# A nanobody against a haem-NO-binding protein

The target, a Flavobacteriaceae haem-NO-binding protein or one domain of it: MLSLLSHLSKKTTISIDDLLLVYSEHFFDVLVNSYPELIKQYKDPIDMLASIESHIHVEVQKIYPDAELPTFQIQNKTKNSLTMIYKSSRAMYYFGLGLMNKTFEHFNSSAEIIMEKLKEDGTEVKFIITKN

The starting nanobody: QVQLVESGGGLVQAGGSLRLSCTASGYISDSYAMAWYRQAPGKERELVAAILLRDLTLYADSVKGRFTISRDNTKNTVSLQMDSLKPEDTAVYYCNAEEVFSFRARPEDFWGQGTQVTVSS

Predicted starting complex, target first:
């Protein structure tokens, strides 16, 4: 994963976090175009994001058996808000942010998304999502 | 099983040009970075140039302004145009395809067998 990334951090002005956003947005488009049945059943972005663990990751694991996916533990959910705890040793939480942004965009909606690092290394991050 | 095949290496005089080509034998997602590395005798393999998603490019400082990487996804080909060649550019050049960000436990990368470039003074 990281040999090319180490050169990027030394050689360009684009941050790794911004690159994670670009790649995650591309991956969302791949899911929509190649696996539409995974996405089509949802009518609301909050409901879709709340189903990451119980449905979306289960189906992605079937497609990619060797996937190492983050966990998202729901702490609170209302009609217009969602709080989840992201956990992953990969600390790729900006990839998660990009997927969340694309999810709201997919439903012609928007949200304010706040990320609070619970660990400084980014392996545990609280996502506080408020639908606009 | 993706295989990368390099071509276009050879002997050239200093100040000259060469164009390397690398063709993939199978589908490679455009989310893969394509890159050229080189290794001179007695030295570590080093990155020369890479092309990433949305054609973002990266060059080693030693080749900036002289080398240009490009990709043709319709032919599954990445090319390296090498101009103003110097004797210190002499090396075996390797094509590489690498998953930049992957949720897979074992991200895949692919390497070609290499093509020799020799720049005579």

The site combines a helical face of the target, including Leu4, Leu8, Leu19, Val22 and Tyr23, with loops carrying Asp66 to Leu69 and Arg90. The binder's CDR2 lies against the helices, while its CDR3 spans helices and loops. Numbering is sequential along each chain, without an antibody scheme.

All structures are predicted, and every binding outcome is computed from them rather than measured. Each round makes substitutions in the reference, the best binder so far.

## The helical face

Round 1. What do p.Leu58Val and p.Val100Ile do?

Result: Predicted binding is stronger, and this becomes the reference. In CDR2, Val58 keeps target Leu8 and adds Lys11 and Ile14, while neighbouring Tyr59 gains a backbone hydrogen bond to Lys11. In CDR3, Ile100 stays on target Tyr23 and trades Leu5 for Leu4. Both branched side chains suit this greasy surface, and either could explain the gain.

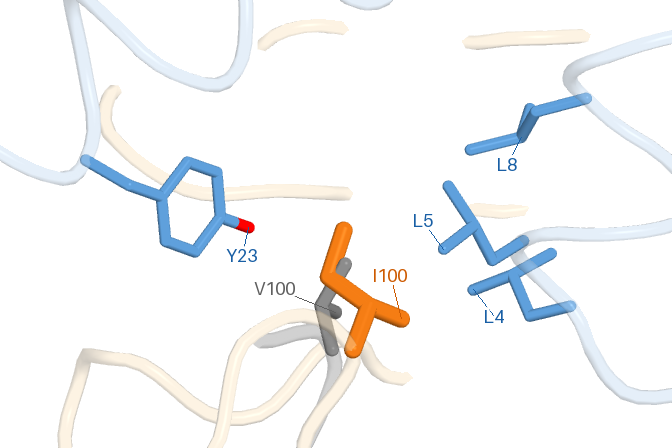
The p.Val100Ile substitution near Leu4, Leu5 and Tyr23, with the old side chain gray, the new one orange and target residues blue. These views use one predicted model apiece and draw its polar contacts as dashes; the discussion ignores those that don't recur across predictions.

Round 2. How do p.Val58Phe and p.Ile100Val compare?

Result: The design ranks lower. Phe58 exchanges target Lys11 for Thr12, and the Tyr59 hydrogen bond disappears. Val100, one carbon shorter, loses target Leu4. Either loss may matter.

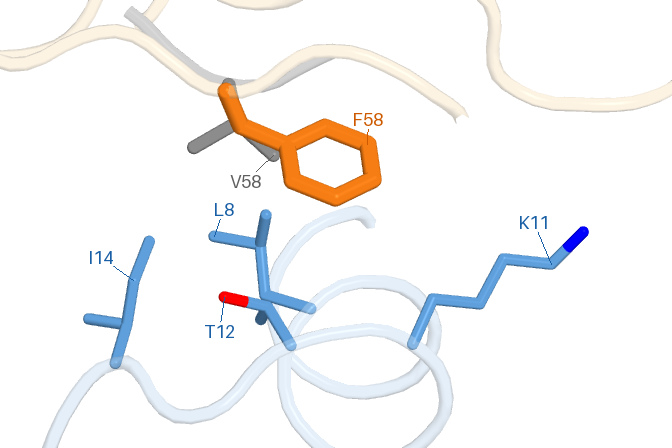
The p.Val58Phe substitution beside target Leu8, Lys11, Thr12 and Ile14.

Round 3. What follows from p.Leu52Ala with p.Ala105Ser?

Result: The modelled interaction gets much weaker. In CDR2, Ala52 keeps target Leu8 but no longer reaches Leu19, probably leaving a hydrophobic gap. In CDR3, Ser105 loses the backbone hydrogen bond to target Asp66.

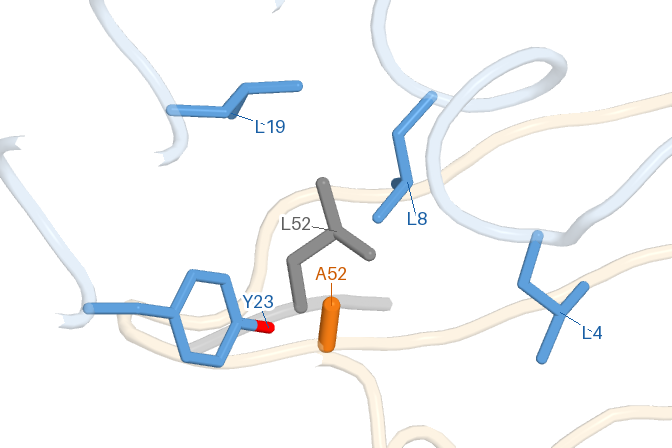
The p.Leu52Ala substitution near target Leu8 and Leu19.

## The loops and the helix edges

Round 4. What is the effect of p.Ser31Pro and p.Phe103Tyr?

Result: The pair is predicted to be very damaging. In CDR1, Pro31 loses serine's faint contact with target Tyr23 and His26. Tyr103 retains phenylalanine's packing on target Phe27, Ala67 and Leu69, so contacts explain little. A buried hydroxyl or a stiffened CDR1 could be responsible.

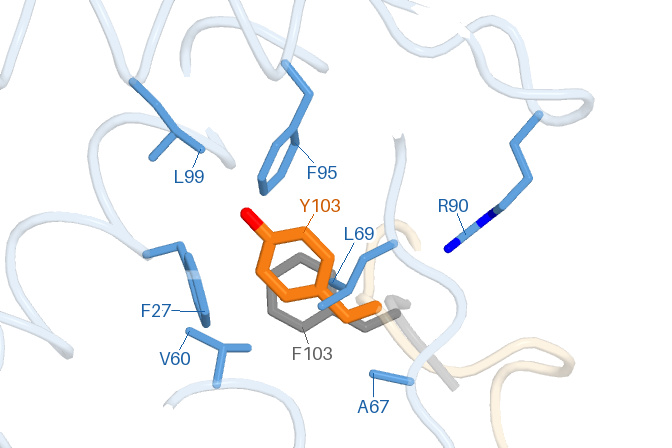
The p.Phe103Tyr substitution among target Phe27, Ala67 and Leu69.

Round 5. How does the binder take p.Val58Lys, p.Glu98Trp and p.Arg104Asp?

Result: It ranks far lower and cannot be placed reliably. In the reference, Glu98 hydrogen-bonds to the backbone of target Leu4, and Arg104 forms a salt bridge with target Asp66. Tryptophan removes the first acceptor, Asp104 would face a like charge, and Lys58 might repel target Lys11.

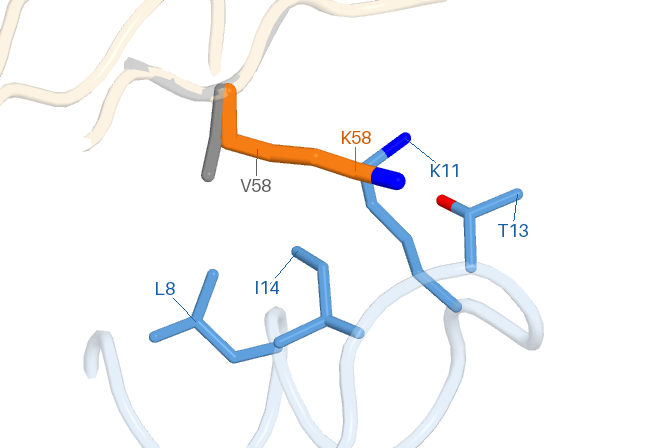
The p.Val58Lys variant laid onto the earlier pose, near target Leu8, Lys11 and Ile14.

Round 6. What about p.Leu53Phe with p.Phe103Leu?

Result: Predicted binding is much weaker. Phe53 still meets target Val22, Tyr23 and His26, and Leu103 keeps the old partners while adding target Tyr64. Binder Tyr59 and Ala105 lose backbone hydrogen bonds, however, suggesting that the new shapes shift the surrounding loops.

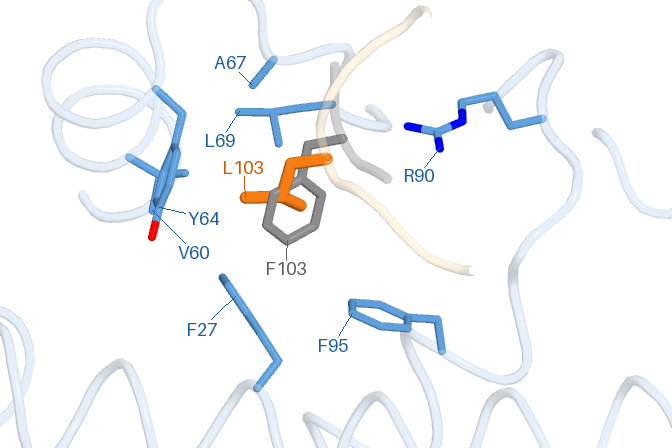
The p.Phe103Leu substitution among target Phe27, Tyr64, Ala67 and Leu69.

Round 7. Where do p.Ser31Gly and p.Val58Ile lead?

Result: The modelled interaction gets weaker. Gly31 gains a backbone hydrogen bond to target His26, but Ile58 loses target Ile14 and binder Leu52 leaves target Leu8. The longer side chain may disturb CDR2 packing.

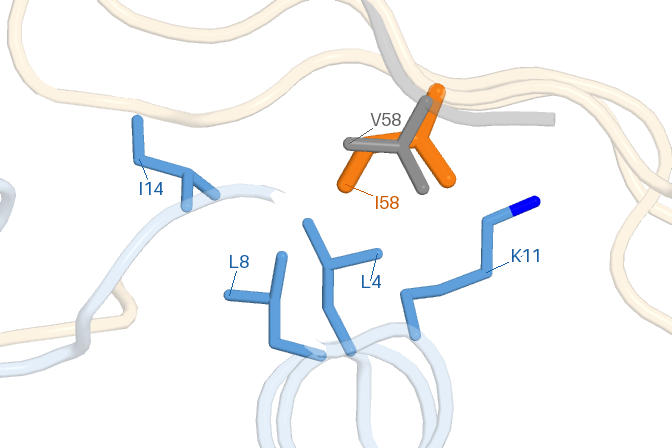
The p.Val58Ile substitution beside target Leu8, Lys11 and Ile14.

Round 8. What happens with p.Arg54Met and p.Arg104Tyr?

Result: These are predicted to be severely damaging, and no dependable pose emerges. The reference's Arg54 and Arg104 form salt bridges with target Glu25 and Asp66, respectively. Neutral replacements can make neither, which plausibly loosens both ends of the site.

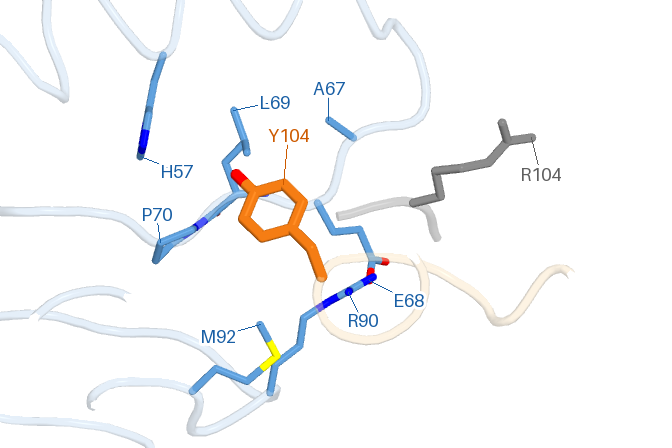
The p.Arg104Tyr variant laid onto the earlier pose, near target Ala67, Glu68 and Arg90.

## Around CDR2

Round 9. How do p.Leu53Phe, p.Arg54His and p.Tyr59Arg fare?

Result: The variant ranks far lower, with its position on the target uncertain. Histidine is shorter than arginine and mostly neutral, a poor partner for target Glu25. Arg59 could put positive charge near target Lys11, while Phe53 adds bulk where leucine meets target Tyr23.

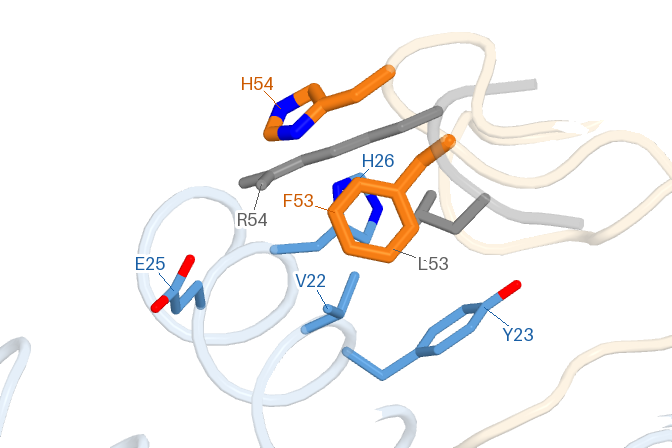
The p.Leu53Phe and p.Arg54His substitutions with target Val22, Tyr23, Glu25 and His26.

Round 10. What comes of p.Leu56Ile, p.Val58Pro and p.Phe101Leu?

Result: The combination is predicted to be advantageous and becomes the reference. Leu56 only grazed target Leu19, whereas Ile56 rests on Val22. Pro58 covers target Leu8, Thr12 and Ile14. Leu101 gives up target Met92 but keeps Leu5, Leu19, Leu20 and Tyr23. The Tyr59 hydrogen bond goes, while framework Glu46 gains a salt bridge to target Lys11. Compact hydrophobic side chains may seat the binder better, though no substitution is isolated.

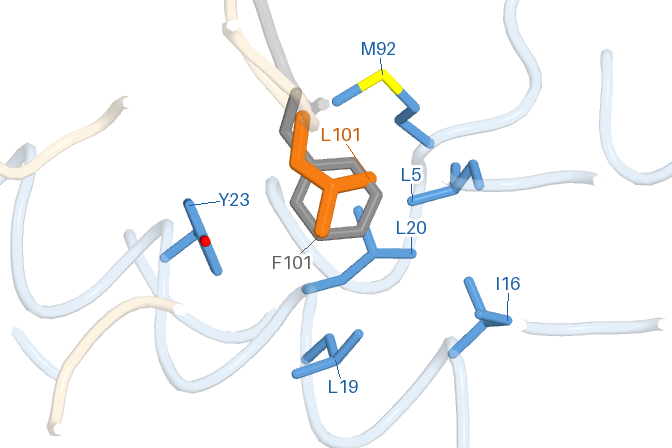
The p.Phe101Leu substitution among target Leu5, Leu19, Leu20, Tyr23 and Met92.

Round 11. What changes with p.Arg54Thr and p.Pro58Thr?

Result: Predicted binding is far weaker, and the model finds no convincing placement. Thr54 cannot replace the salt bridge to target Glu25. Thr58 trades proline's rigid ring for a polar group beside target Leu8 and Ile14.

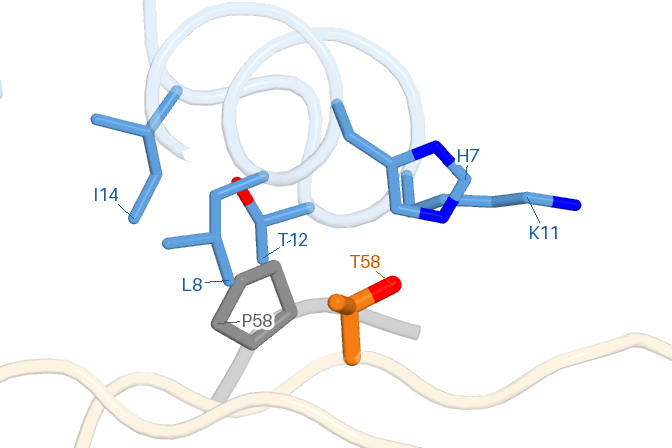
The p.Pro58Thr substitution with target Leu8, Thr12 and Ile14.

Round 12. How does the interface respond to p.Ser31Met, p.Arg54Phe and p.Pro58Gly?

Result: The modelled interaction gets much weaker. Met31 gains packing on target Tyr23 and Phe27, and Phe54 stays on target Val22. However, Gly58 hardly reaches the target, and the salt bridges to target Glu25 and Lys11 vanish. These losses apparently outweigh the added packing.

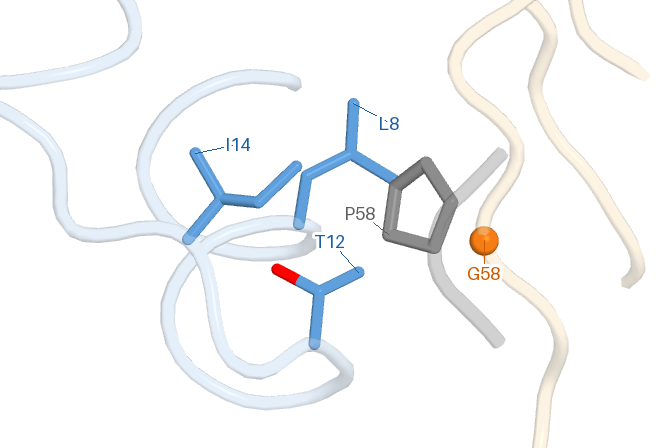
The p.Pro58Gly substitution beside target Leu8, Thr12 and Ile14.

## CDR1 and the hydrophobic centre

Round 13. What do p.Asp30Arg, p.Ser31Asp and p.Glu98Arg bring?

Result: This design ranks lower. Residue 30 still only brushes target His26, while Asp31 gains a hydrogen bond to it. Arg98 loses glutamate's hydrogen bond to the backbone of target Leu4, probably because its side chain donates rather than accepts. Binder Glu46 also loses its salt bridge.

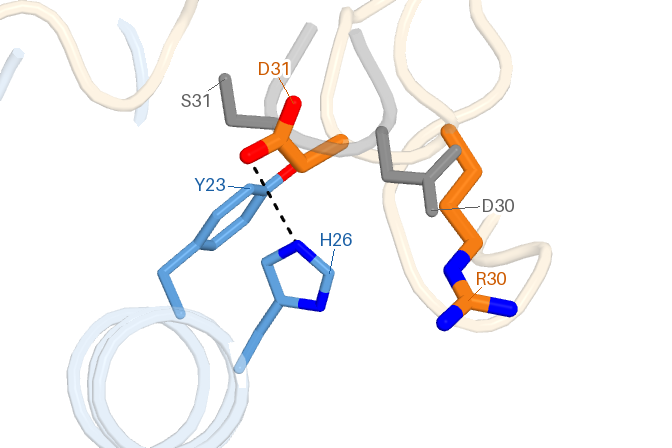
The p.Ser31Asp and p.Asp30Arg substitutions near target Tyr23 and His26.

Round 14. What is the outcome of p.Leu53Trp, p.Leu101Trp and p.Arg106Phe?

Result: They are predicted to be highly damaging, leaving the pose unresolved. Both leucines pack against target Tyr23 in the reference, and tryptophans may crowd it. Arg106 makes only marginal contact with target Asp66.

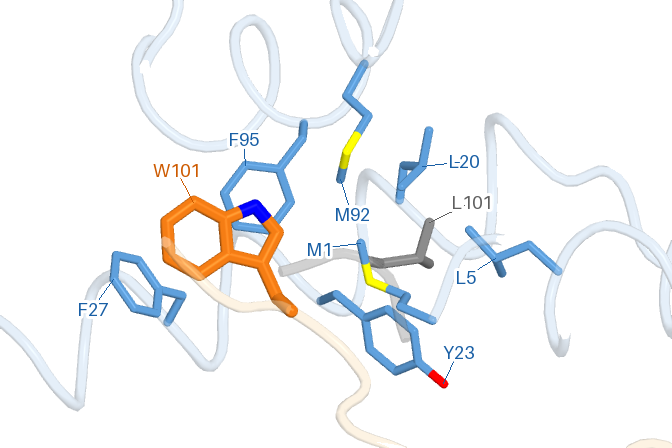
The p.Leu101Trp substitution with target Leu5, Leu20, Tyr23 and Phe95.

Round 15. How do p.Leu52Trp and p.Phe103Met perform?

Result: Predicted binding is much weaker. Trp52 adds a contact with target Tyr23, but neighbouring Leu53 loses its backbone hydrogen bond to that residue. Met103 exchanges target Phe95 for Tyr64, and the Glu46 salt bridge breaks. Bulk at 52 or the missing ring at 103 could each spoil the fit.

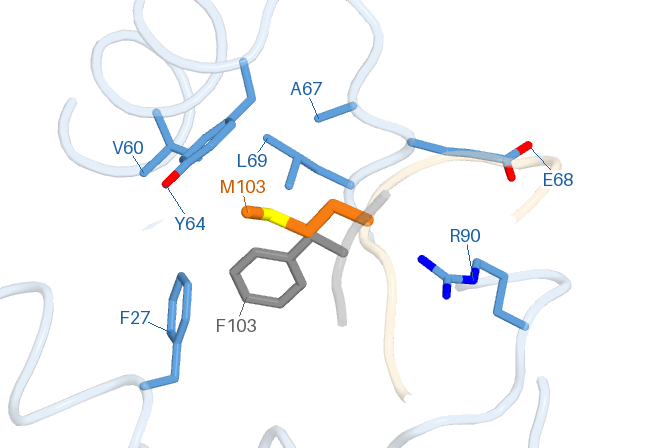
The p.Phe103Met substitution among target Phe27, Val60, Tyr64 and Leu69.

Round 16. What do p.Leu52Val and p.Leu101Trp do together?

Result: The variant ranks far below the reference. Val52 keeps target Leu19 but loses Leu8. Trp101 abandons target Leu5, Leu19, Leu20 and Tyr23 for Met92 and Phe95, suggesting that its ring does not fit leucine's place.

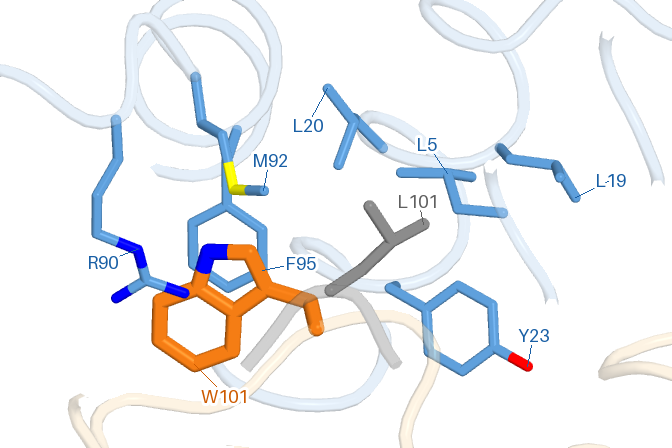
The p.Leu101Trp substitution near target Leu19, Tyr23, Met92 and Phe95.

Round 17. What happens on making p.Leu52Ile and p.Ile56Leu?

Result: The modelled interaction gets far weaker, with no trustworthy pose. The reference uses Leu52 against target Leu8 and Leu19, and Ile56 against Val22. Size and hydrophobicity are unchanged, so branching may matter, but there are no new contacts to confirm this.

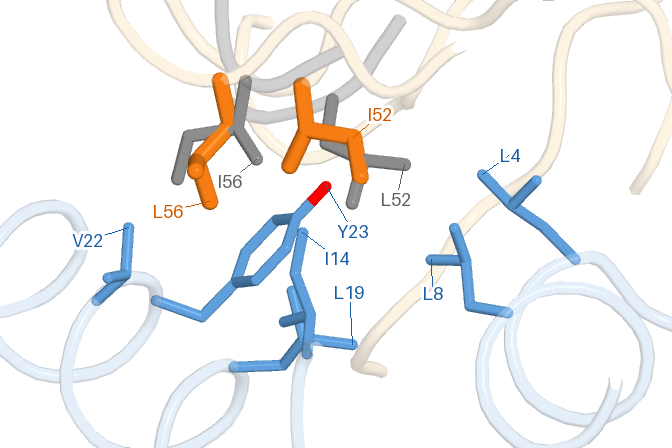
The p.Leu52Ile and p.Ile56Leu substitutions with target Leu8, Leu19 and Val22.

Round 18. Where do p.Leu53Pro, p.Ile100Val and p.Phe103Pro leave the design?

Result: It ranks much lower. Pro53 keeps only target His26 and loses the backbone hydrogen bond to Tyr23. Val100 loses target Leu4 and Leu5. Pro103 gives up most of phenylalanine's packing and the hydrogen bond to target Arg90. Hydrophobic cover thins across the site, a likely cause.

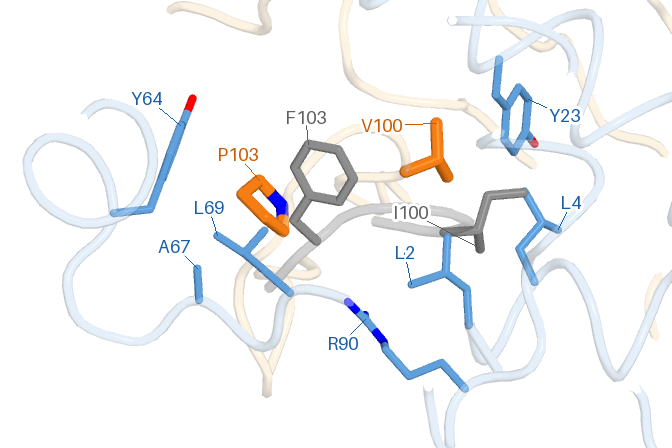
The p.Phe103Pro and p.Ile100Val substitutions with target Leu4, Tyr23, Tyr64 and Ala67.

## What this target wants

The best design comes from round 10 and carries p.Leu56Ile, p.Leu58Pro, p.Val100Ile and p.Phe101Leu relative to the start. It ranks higher than the starting nanobody, with a moderately confident predicted interface.

Its sequence: QVQLVESGGGLVQAGGSLRLSCTASGYISDSYAMAWYRQAPGKERELVAAILLRDITPYADSVKGRFTISRDNTKNTVSLQMDSLKPEDTAVYYCNAEEILSFRARPEDFWGQGTQVTVSS

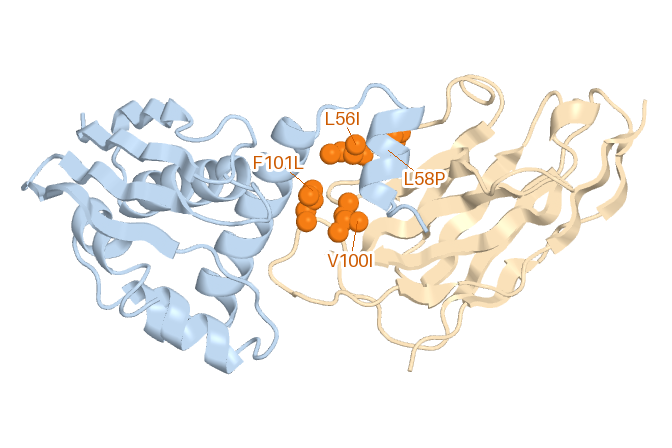
The final complex, with the target pale blue, the binder pale orange and side chains that differ from the start as orange spheres.

Because substitutions always came in groups, preferences at single positions are inferences. On the helical face, the predictions favor closely fitted aliphatic side chains: binder Leu52 across target Leu8 and Leu19, Leu53 and Ile56 on Val22, and Ile100 and Leu101 around Leu5 and Tyr23. Position 58 appears to suit compact, nonpolar proline or valine. Binder Phe103 fills the patch around target Phe27, Val60, Leu69 and Phe95, while CDR3 backbone hydrogen bonds hold target Asp66, Glu68 and Arg90.

Around this core, the predictions favor complementary polar groups: binder Arg54 for target Glu25, Arg104 for Asp66, Glu46 for Lys11, and Glu98 for the Leu4 backbone. They argue against removing either arginine, replacing Leu52, Leu53 or Phe103 even with similar residues, putting tryptophan in the hydrophobic centre, or chasing extra CDR1 contacts at the core's expense.